# Substitutions in a minibinder against the ATP synthase epsilon chain

The target was the ATP synthase epsilon chain from Aquificota.

Target sequence: MIRVEIVTPQGLSFSREVNSVNIPTVEGEIGVLQNHMYLMTLLKPGLVYFDGDEKKGMAVTYGVVDVTPEKVLILAEEAYEVGEIDVGKAKKEFEEAMRKLATAQTLEEIKEWERVKEKAQALVEVVERLR

Starting minibinder: MSAPMTEAERVAEKRRLIERFREAVDLANENLDDPEAARELSEGMREILEELKELAREFIAAQ

A model of the two together, with the target as the first chain:
Amino acid sequence: MIRVEIVTPQGLSFSREVNSVNIPTVEGEIGVLQNHMYLMTLLKPGLVYFDGDEKKGMAVTYGVVDVTPEKVLILAEEAYEVGEIDVGKAKKEFEEAMRKLATAQTLEEIKEWERVKEKAQALVEVVERLR
Amino acid sequence: MSAPMTEAERVAEKRRLIERFREAVDLANENLDDPEAARELSEGMREILEELKELAREFIAAQ
Repeated sequence: MIRVEIVTPQGLSFSREVNSVNIPTVEGEIGVLQNHMYLMTLLKPGLVYFDGDEKKGMAVTYGVVDVTPEKVLILAEEAYEVGEIDVGKAKKEFEEAMRKLATAQTLEEIKEWERVKEKAQALVEVVERLR
Repeated sequence: MSAPMTEAERVAEKRRLIERFREAVDLANENLDDPEAARELSEGMREILEELKELAREFIAAQ
């Protein structure tokens, strides 16, 4: 088994031993089992799930993933149990981000609203993936 | 312009930043009843996380 920890600036969100964990990263979804090689990469907004069970995962936003043979550490800006996700709010945020991008005039505005859009879209997709 | 980090430097910096992040989490847990302290610790943890994201980009680039 491998220890998985999910930590945010609000504290420890998850700490359990599992047989496997799937993690959304900038390099794609990765699957980690015991004795995985060392890896550090960027977290993308999406679902972290355990033992192949997508129904009981944790939603995460941006952050980092640090993998060692015995432990996976996920440091996320935000983390939610799927039941905590307000999908209505996430859909509204996605729509607002799309509107803002249509009129954005600076690279800074584009970067910020793309970030909001990606996060919101991922939260909606996490909820819809479980239906 | 700074030189790219070596592998040993990346690993050492990763360990240092993760330790700082965990220490900040522990302090926040000790100060749950002090909202101003919790806010400052949370803000500090966000700053460390930004540094860790930049470091992760160095690991990716070194692949």

All structures and binding changes described here are computational predictions, not experimental observations.

## Step 1: L52M

Bottom line on L52M: poorer predicted binding. Leu52, in the binder's second helix, had rested against the target's Val64. The longer methionine also reached the target's Met40 and Leu75, but the binder's Arg57 lost contact with target Leu42. The wider reach did not pay off, perhaps because a flexible chain costs more to immobilize than leucine. The starting design remained the parent.

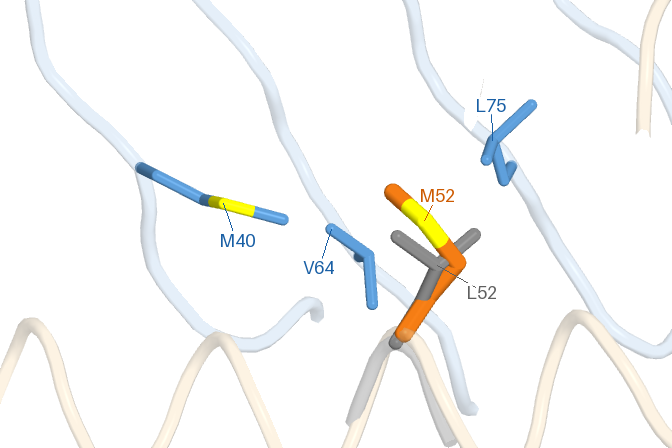
L52M beside target Met40, Val64 and Leu75, with the old side chain in gray, the new one in orange and target residues in blue. Each close-up shows one of several predicted models, with close polar atoms joined by dashes; a bond that most other predictions lack is treated as absent in the text.

## Step 2: L49V and F59M

Versus the parent, the L49V/F59M variant was predicted to be a far weaker binder. In the second helix, Leu49 had lain against the target's Leu75 and Glu77, and Phe59 against its Met40. The variant could not be placed reliably on the target. Shortening one side chain and removing the other's ring may have left too little hydrophobic contact, and both substitutions were dropped.

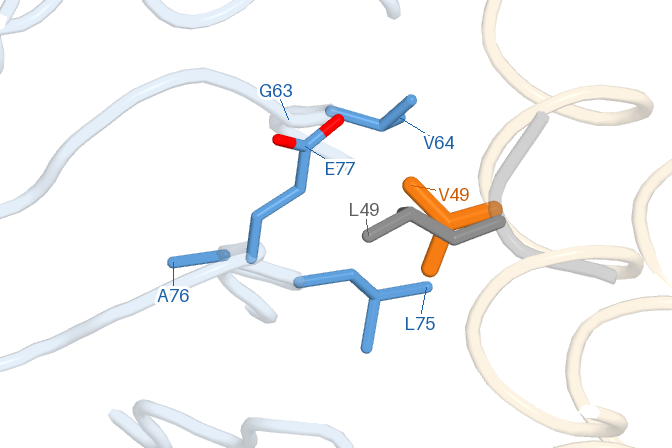
L49V near target Val64, Leu75 and Glu77.

## Step 3: I18V and F59Y

Introducing I18V and F59Y was predicted to lower binding sharply. Ile18, in the binder's first helix, had contacted the target's Asp66 and Leu73, whereas valine, one carbon smaller, only grazed Leu73. Tyr59 still met target Met40, but the binder's Leu52 slipped off target Val64. This pair alone could not show which substitution cost more, and neither was kept.

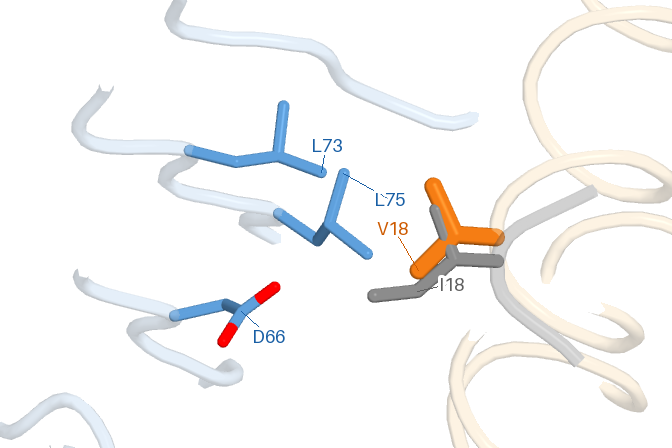
I18V near target Asp66, Leu73 and Leu75.

## Step 4: M45W and L49W

Bottom line on M45W with L49W: much poorer predicted binding. Met45 had leaned on the target's Pro9, one helical turn from Leu49 and its partners on the target, Leu75 and Glu77. With tryptophan at both positions, no dependable complex emerged. Such bulky neighbors plausibly crowded the interface, and the parent stayed unchanged.

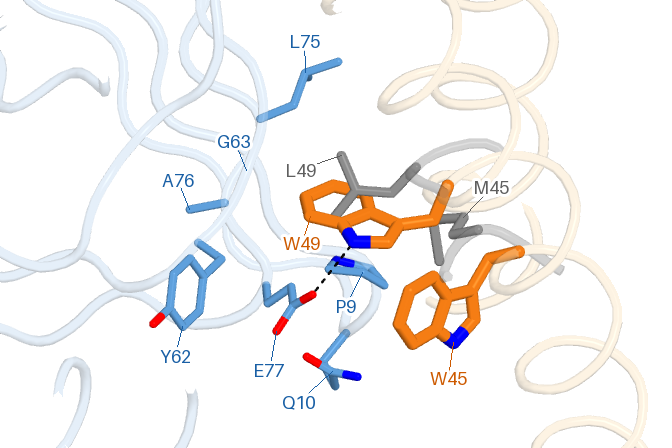
M45W and L49W near target Pro9, Leu75 and Glu77.

## Step 5: M45L and A56V

Versus the parent, the M45L/A56V variant was expected to bind far more weakly. Besides replacing the methionine at target Pro9, it enlarged Ala56, which had nestled against the target's strand at Met40, Thr41 and Leu42. The variant's placement was uncertain. Valine may have been too bulky there, and it also favors helices less than alanine, but M45L could have contributed. Both were discarded.

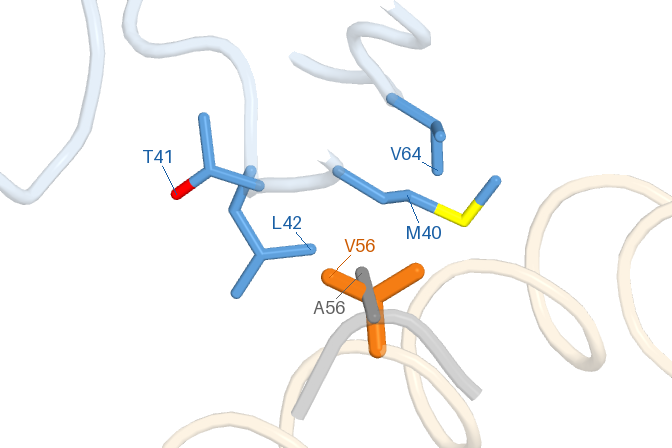
A56V near target Met40, Thr41, Leu42 and Val64.

## Step 6: Q63R

Introducing Q63R was predicted to raise binding. Gln63, the binder's C-terminal residue, had only brushed the target's Glu27 and Leu39. Arginine formed a salt bridge with Glu27 and a hydrogen bond to the backbone of target Met40. Its length and positively charged, hydrogen-donating tip apparently suited this site, and the variant became the parent.

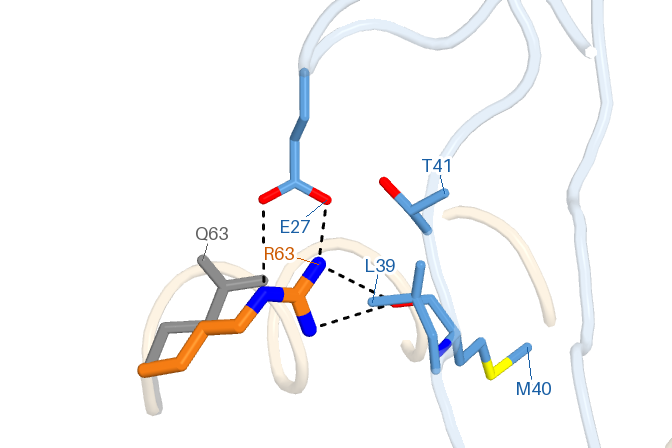
Q63R near target Glu27, Leu39, Met40 and Thr41.

## Step 7: S42D and R57M

Bottom line on S42D with R57M: predicted binding essentially unaffected. In this parent, the binder's Ser42 lightly touched target Pro9 and Gln10, and aspartate merely skimmed Pro9. Met57 lay against target Leu42 as arginine had, suggesting that this contact needed a carbon chain more than a charge. The binder's Lys53 stopped nestling against target Glu77, with little apparent net effect. The parent was retained.

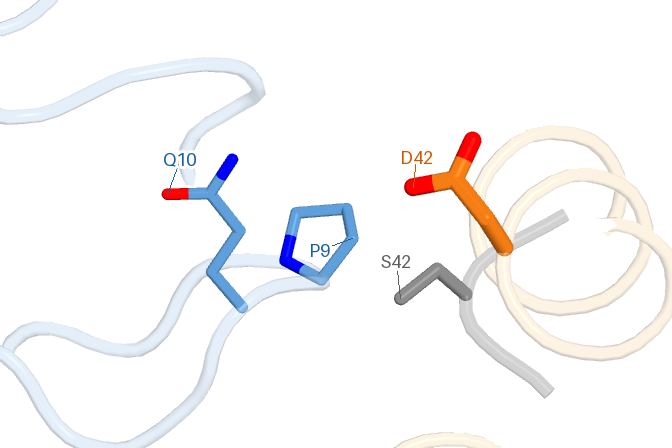
S42D near target Pro9 and Gln10.

## Step 8: R63L

Versus the parent, the R63L variant was predicted to be much the weaker binder. Leucine could supply neither the salt bridge to target Glu27 nor the hydrogen bond to the Met40 backbone, and it scarcely reached Glu27. The binder's Lys53 also lost its close fit against target Glu77. This reinforced the inference that arginine's polar tip mattered, and Arg63 stayed.

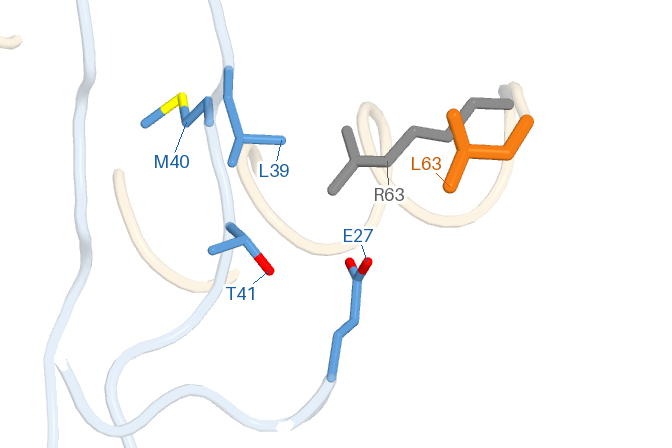
R63L near target Glu27, Leu39, Met40 and Thr41.

## Step 9: A56Q and F59V

Introducing A56Q and F59V was predicted to lower binding greatly. Both positions had faced the target's Met40, with Ala56 also meeting Thr41 and Leu42. No convincing bound arrangement was found. Glutamine may have crowded the strand while valine left Met40 poorly covered, but the effects could not be separated. Neither was carried forward.

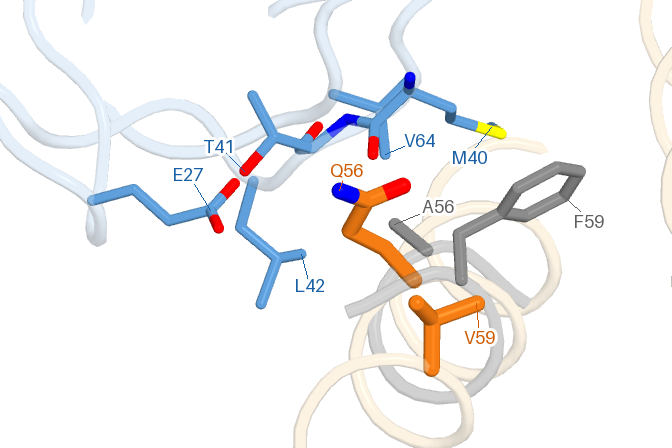
A56Q and F59V, laid onto the earlier design's pose, near target Met40, Thr41 and Leu42.

## Step 10: K53H and R57F

Bottom line on K53H with R57F: far poorer predicted binding. The binder's Lys53 had stretched across target Leu42, Tyr62, Gly63 and Val64, making a salt bridge with Glu77 close to the similarly charged Arg115. The binder's Arg57 had also touched target Leu42. The variant had no trustworthy placement, possibly because rigid rings could not follow the paths of these slender chains. The parent stood.

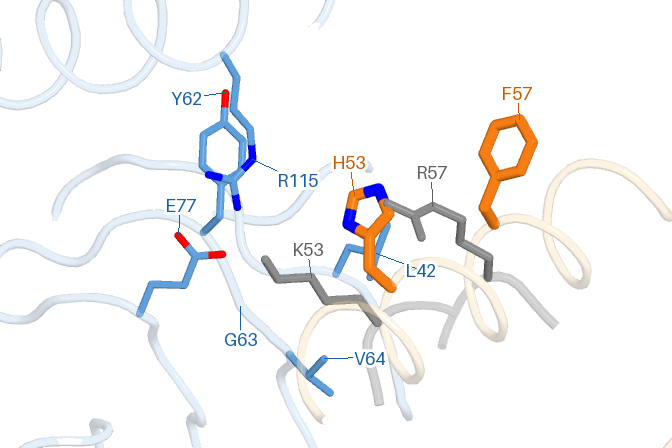
K53H and R57F near target Leu42, Tyr62, Val64, Glu77 and Arg115.

## Step 11: K53W and R63K

Versus the parent, the K53W/R63K variant was expected to be a far weaker binder. Its position on the target was unresolved. Tryptophan may not have fitted the space lysine had occupied over target Gly63 and Val64. At the binder's C-terminus, lysine kept the charge but may have been less able than arginine to engage target Glu27 and the Met40 backbone together. Both substitutions were dropped.

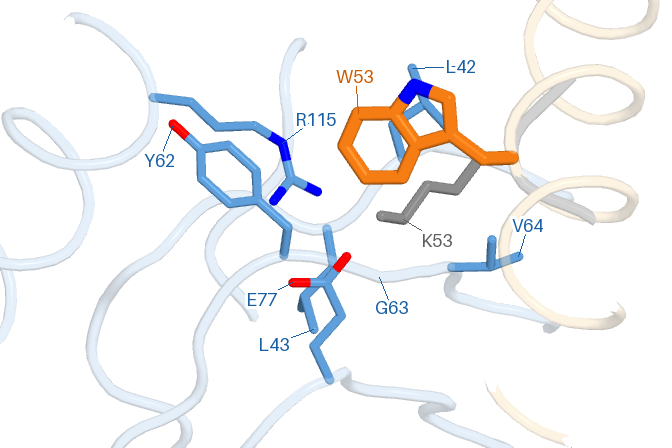
K53W near target Leu42, Tyr62, Gly63, Val64, Glu77 and Arg115.

## Step 12: F59Y

Introducing F59Y alone was predicted to lower binding. Tyrosine kept the ring against target Met40, and the binder's Leu55 gained contact there too, so the contacts did not explain the decline. The larger loss in step 3 suggested that I18V had added its own cost, although the parents differed. Phe59 was retained.

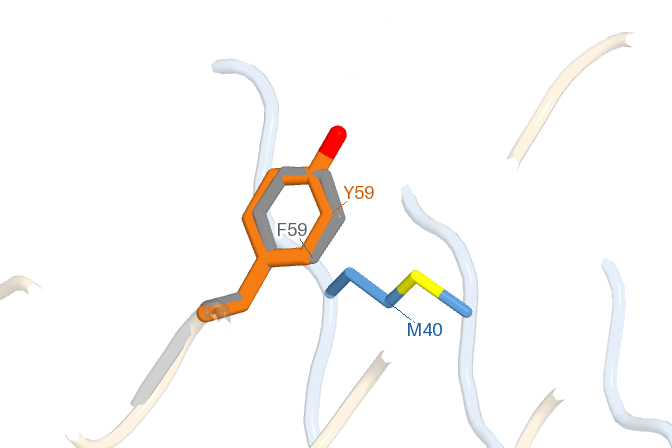
F59Y beside target Met40.

## Step 13: F59M and R63Q

Bottom line on F59M with R63Q: much poorer predicted binding. The variant could not be positioned with any certainty. Reverting to Gln63 removed the arginine that had held target Glu27 and the Met40 backbone. Yet the starting design had formed a modelled interface with Gln63 and differed from this variant only at position 59, which implicated the loss of the ring against Met40 as well. The parent was kept.

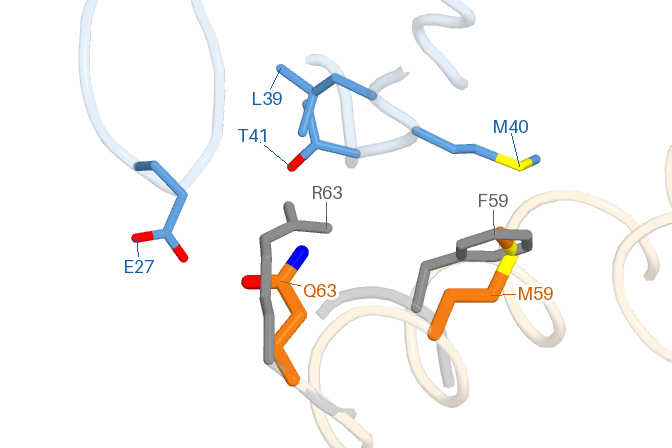
F59M and R63Q near target Glu27, Leu39, Met40 and Thr41.

## Step 14: I18V and F59L

Versus the parent, the I18V/F59L variant was predicted to bind far more weakly. Val18 made only glancing contact with target Asp66 and Leu73, while Leu59 still met Met40. The binder's Leu52 also withdrew from target Val64, and its Lys53 no longer lay snugly against Tyr62 and Glu77. The smaller side chains together seemed to loosen the wider interface, and neither was kept.

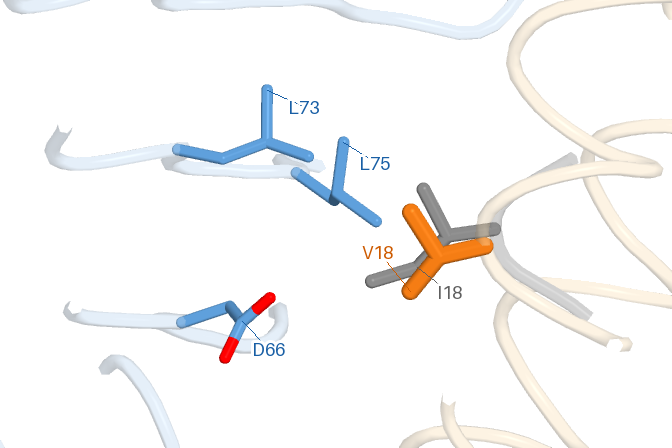
I18V near target Asp66, Leu73 and Leu75.

## Step 15: R46Q and K53M

Introducing R46Q and K53M was predicted to raise binding. Arg46 had rested on target Pro9, whereas glutamine lay against Glu77 and hydrogen-bonded to it. Met53 preserved lysine's contacts with target Leu42, Tyr62, Gly63, Val64 and Glu77, giving up the salt bridge but removing the positive charge near Arg115. The binder's Leu49 additionally reached target Pro9 and Ala76. A neutral, slender chain plausibly suited position 53, though this step did not isolate it. The double variant became the parent.

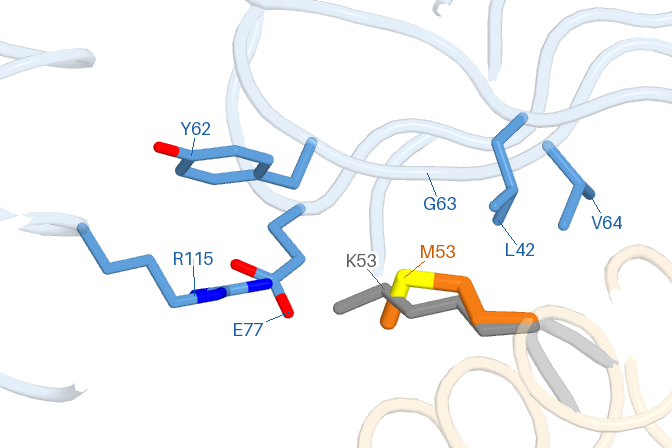
K53M near target Leu42, Tyr62, Gly63, Val64, Glu77 and Arg115.

## Step 16: V25F and A28R

Bottom line on V25F with A28R: improved predicted binding. In the first helix, Val25 had hardly reached target Val7, and Ala28 had made no lasting contact. Phe25 spread across the target's Val7, Gly11, Leu12 and Ser13, while Arg28 lay along Gln10 and hydrogen-bonded to its backbone. The larger side chains apparently bridged a gap to this strand and loop. Their shares of the gain were unknown, and both passed into the new parent.

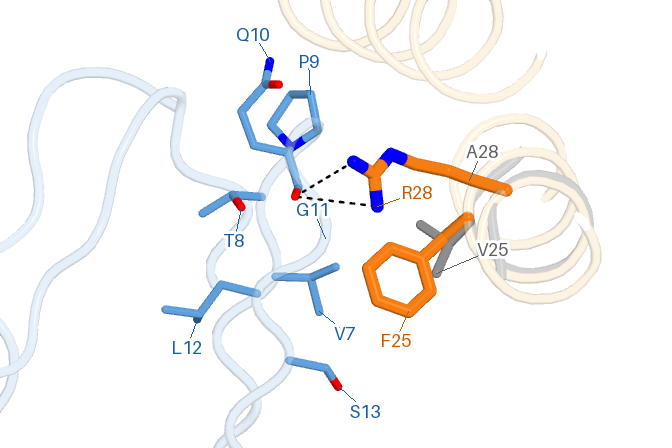
V25F and A28R near target Val7, Gln10, Gly11, Leu12 and Ser13.

## Step 17: M45F

Versus the parent, the M45F variant was predicted to be a far weaker binder. Phenylalanine still touched target Pro9, but in the binder's first helix Phe21 lost Pro9, Arg22 lost Leu73 and Phe25 lost Leu12. The rigid ring may have nudged that helix away from the target, so Met45 stayed.

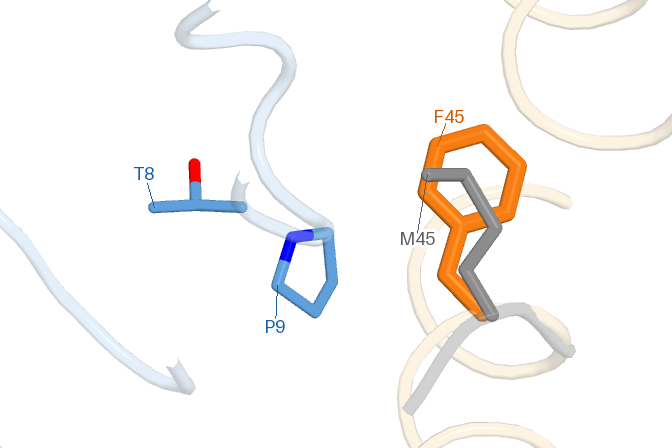
M45F near target Thr8 and Pro9.

## Step 18: V11Q and E36D

Introducing V11Q and E36D was predicted to leave binding about intact. Neither the binder's position 11, in the first helix, nor its position 36, in the second, made persistent contact with the target before or after. That probably explained the lack of effect, and the parent was unchanged.

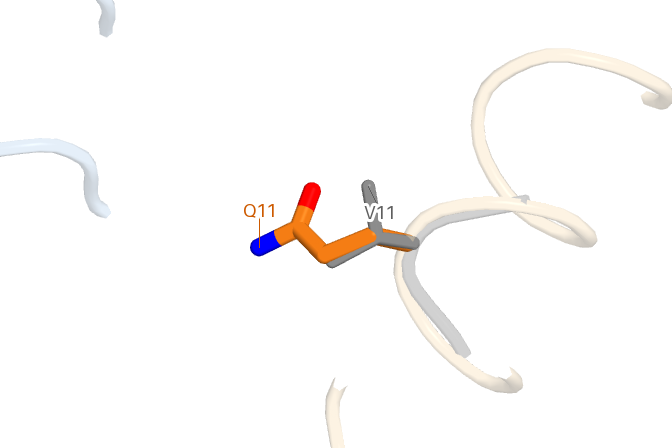
V11Q, with no target residue close enough to be drawn.

## Step 19: Q46R

Bottom line on Q46R: predicted binding essentially unaffected. The restored arginine returned to target Pro9, giving up glutamine's hydrogen bond to Glu77. The binder's Leu49 lost Pro9, while its Glu50 no longer sat close to the similarly charged target Glu77. These changes may have offset one another, and the result pointed to K53M as the main source of the gain in step 15. Gln46 was retained.

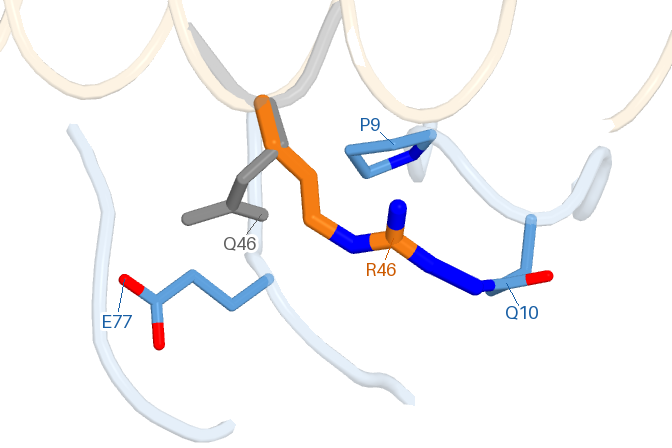
Q46R near target Pro9, Gln10 and Glu77.

## The final design and what this target wants

The best design came from step 16. It carried V25F, A28R, R46Q, K53M and Q63R, had a confidently modelled interface, and was predicted to bind far better than the starting design.

Final sequence: MSAPMTEAERVAEKRRLIERFREAFDLRNENLDDPEAARELSEGMQEILEELMELAREFIAAR

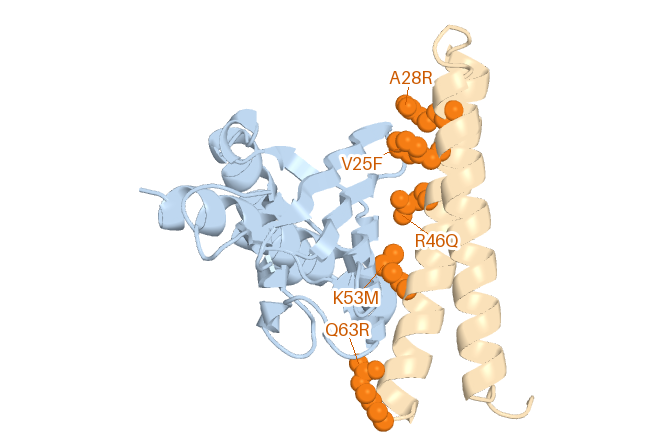
The final complex, with the target in pale blue, the binder in pale orange and the side chains that differ from the start as orange spheres.

The predictions favor a closely fitted, largely hydrophobic face on the binder's second helix. It has methionine at 45 against target Pro9, leucine at 49 and 52 against Leu75 and Val64, and a small Ala56 and aromatic Phe59 against Met40. At 53, they favor a slender, uncharged chain that crosses target Gly63 and Val64 without bringing positive charge to Arg115.

On the first helix, they favor Ile18 against target Leu73, and Phe25 with Arg28 to reach the stretch from Val7 to Ser13. Arginine at 63 secures the far end through target Glu27 and the Met40 backbone. The binder's Lys14 and Arg22 also form salt bridges with target Asp66 and Glu5, and its Phe21 and Ile60 add nonpolar contact, but these were never varied. Positions 11, 36, 42, 46 and 57 tolerated at least one alternative.

The clearest things to avoid are a ring at 45, methionine at 52, tyrosine or methionine at 59, and the loss of Arg63. Shortening 18, resizing 49, enlarging 56 and putting rings at 53 also look unfavorable, though each was tried only alongside another substitution. Overall, the predictions favor adding bulk where a gap remains and preserving side-chain shape where the fit is already close.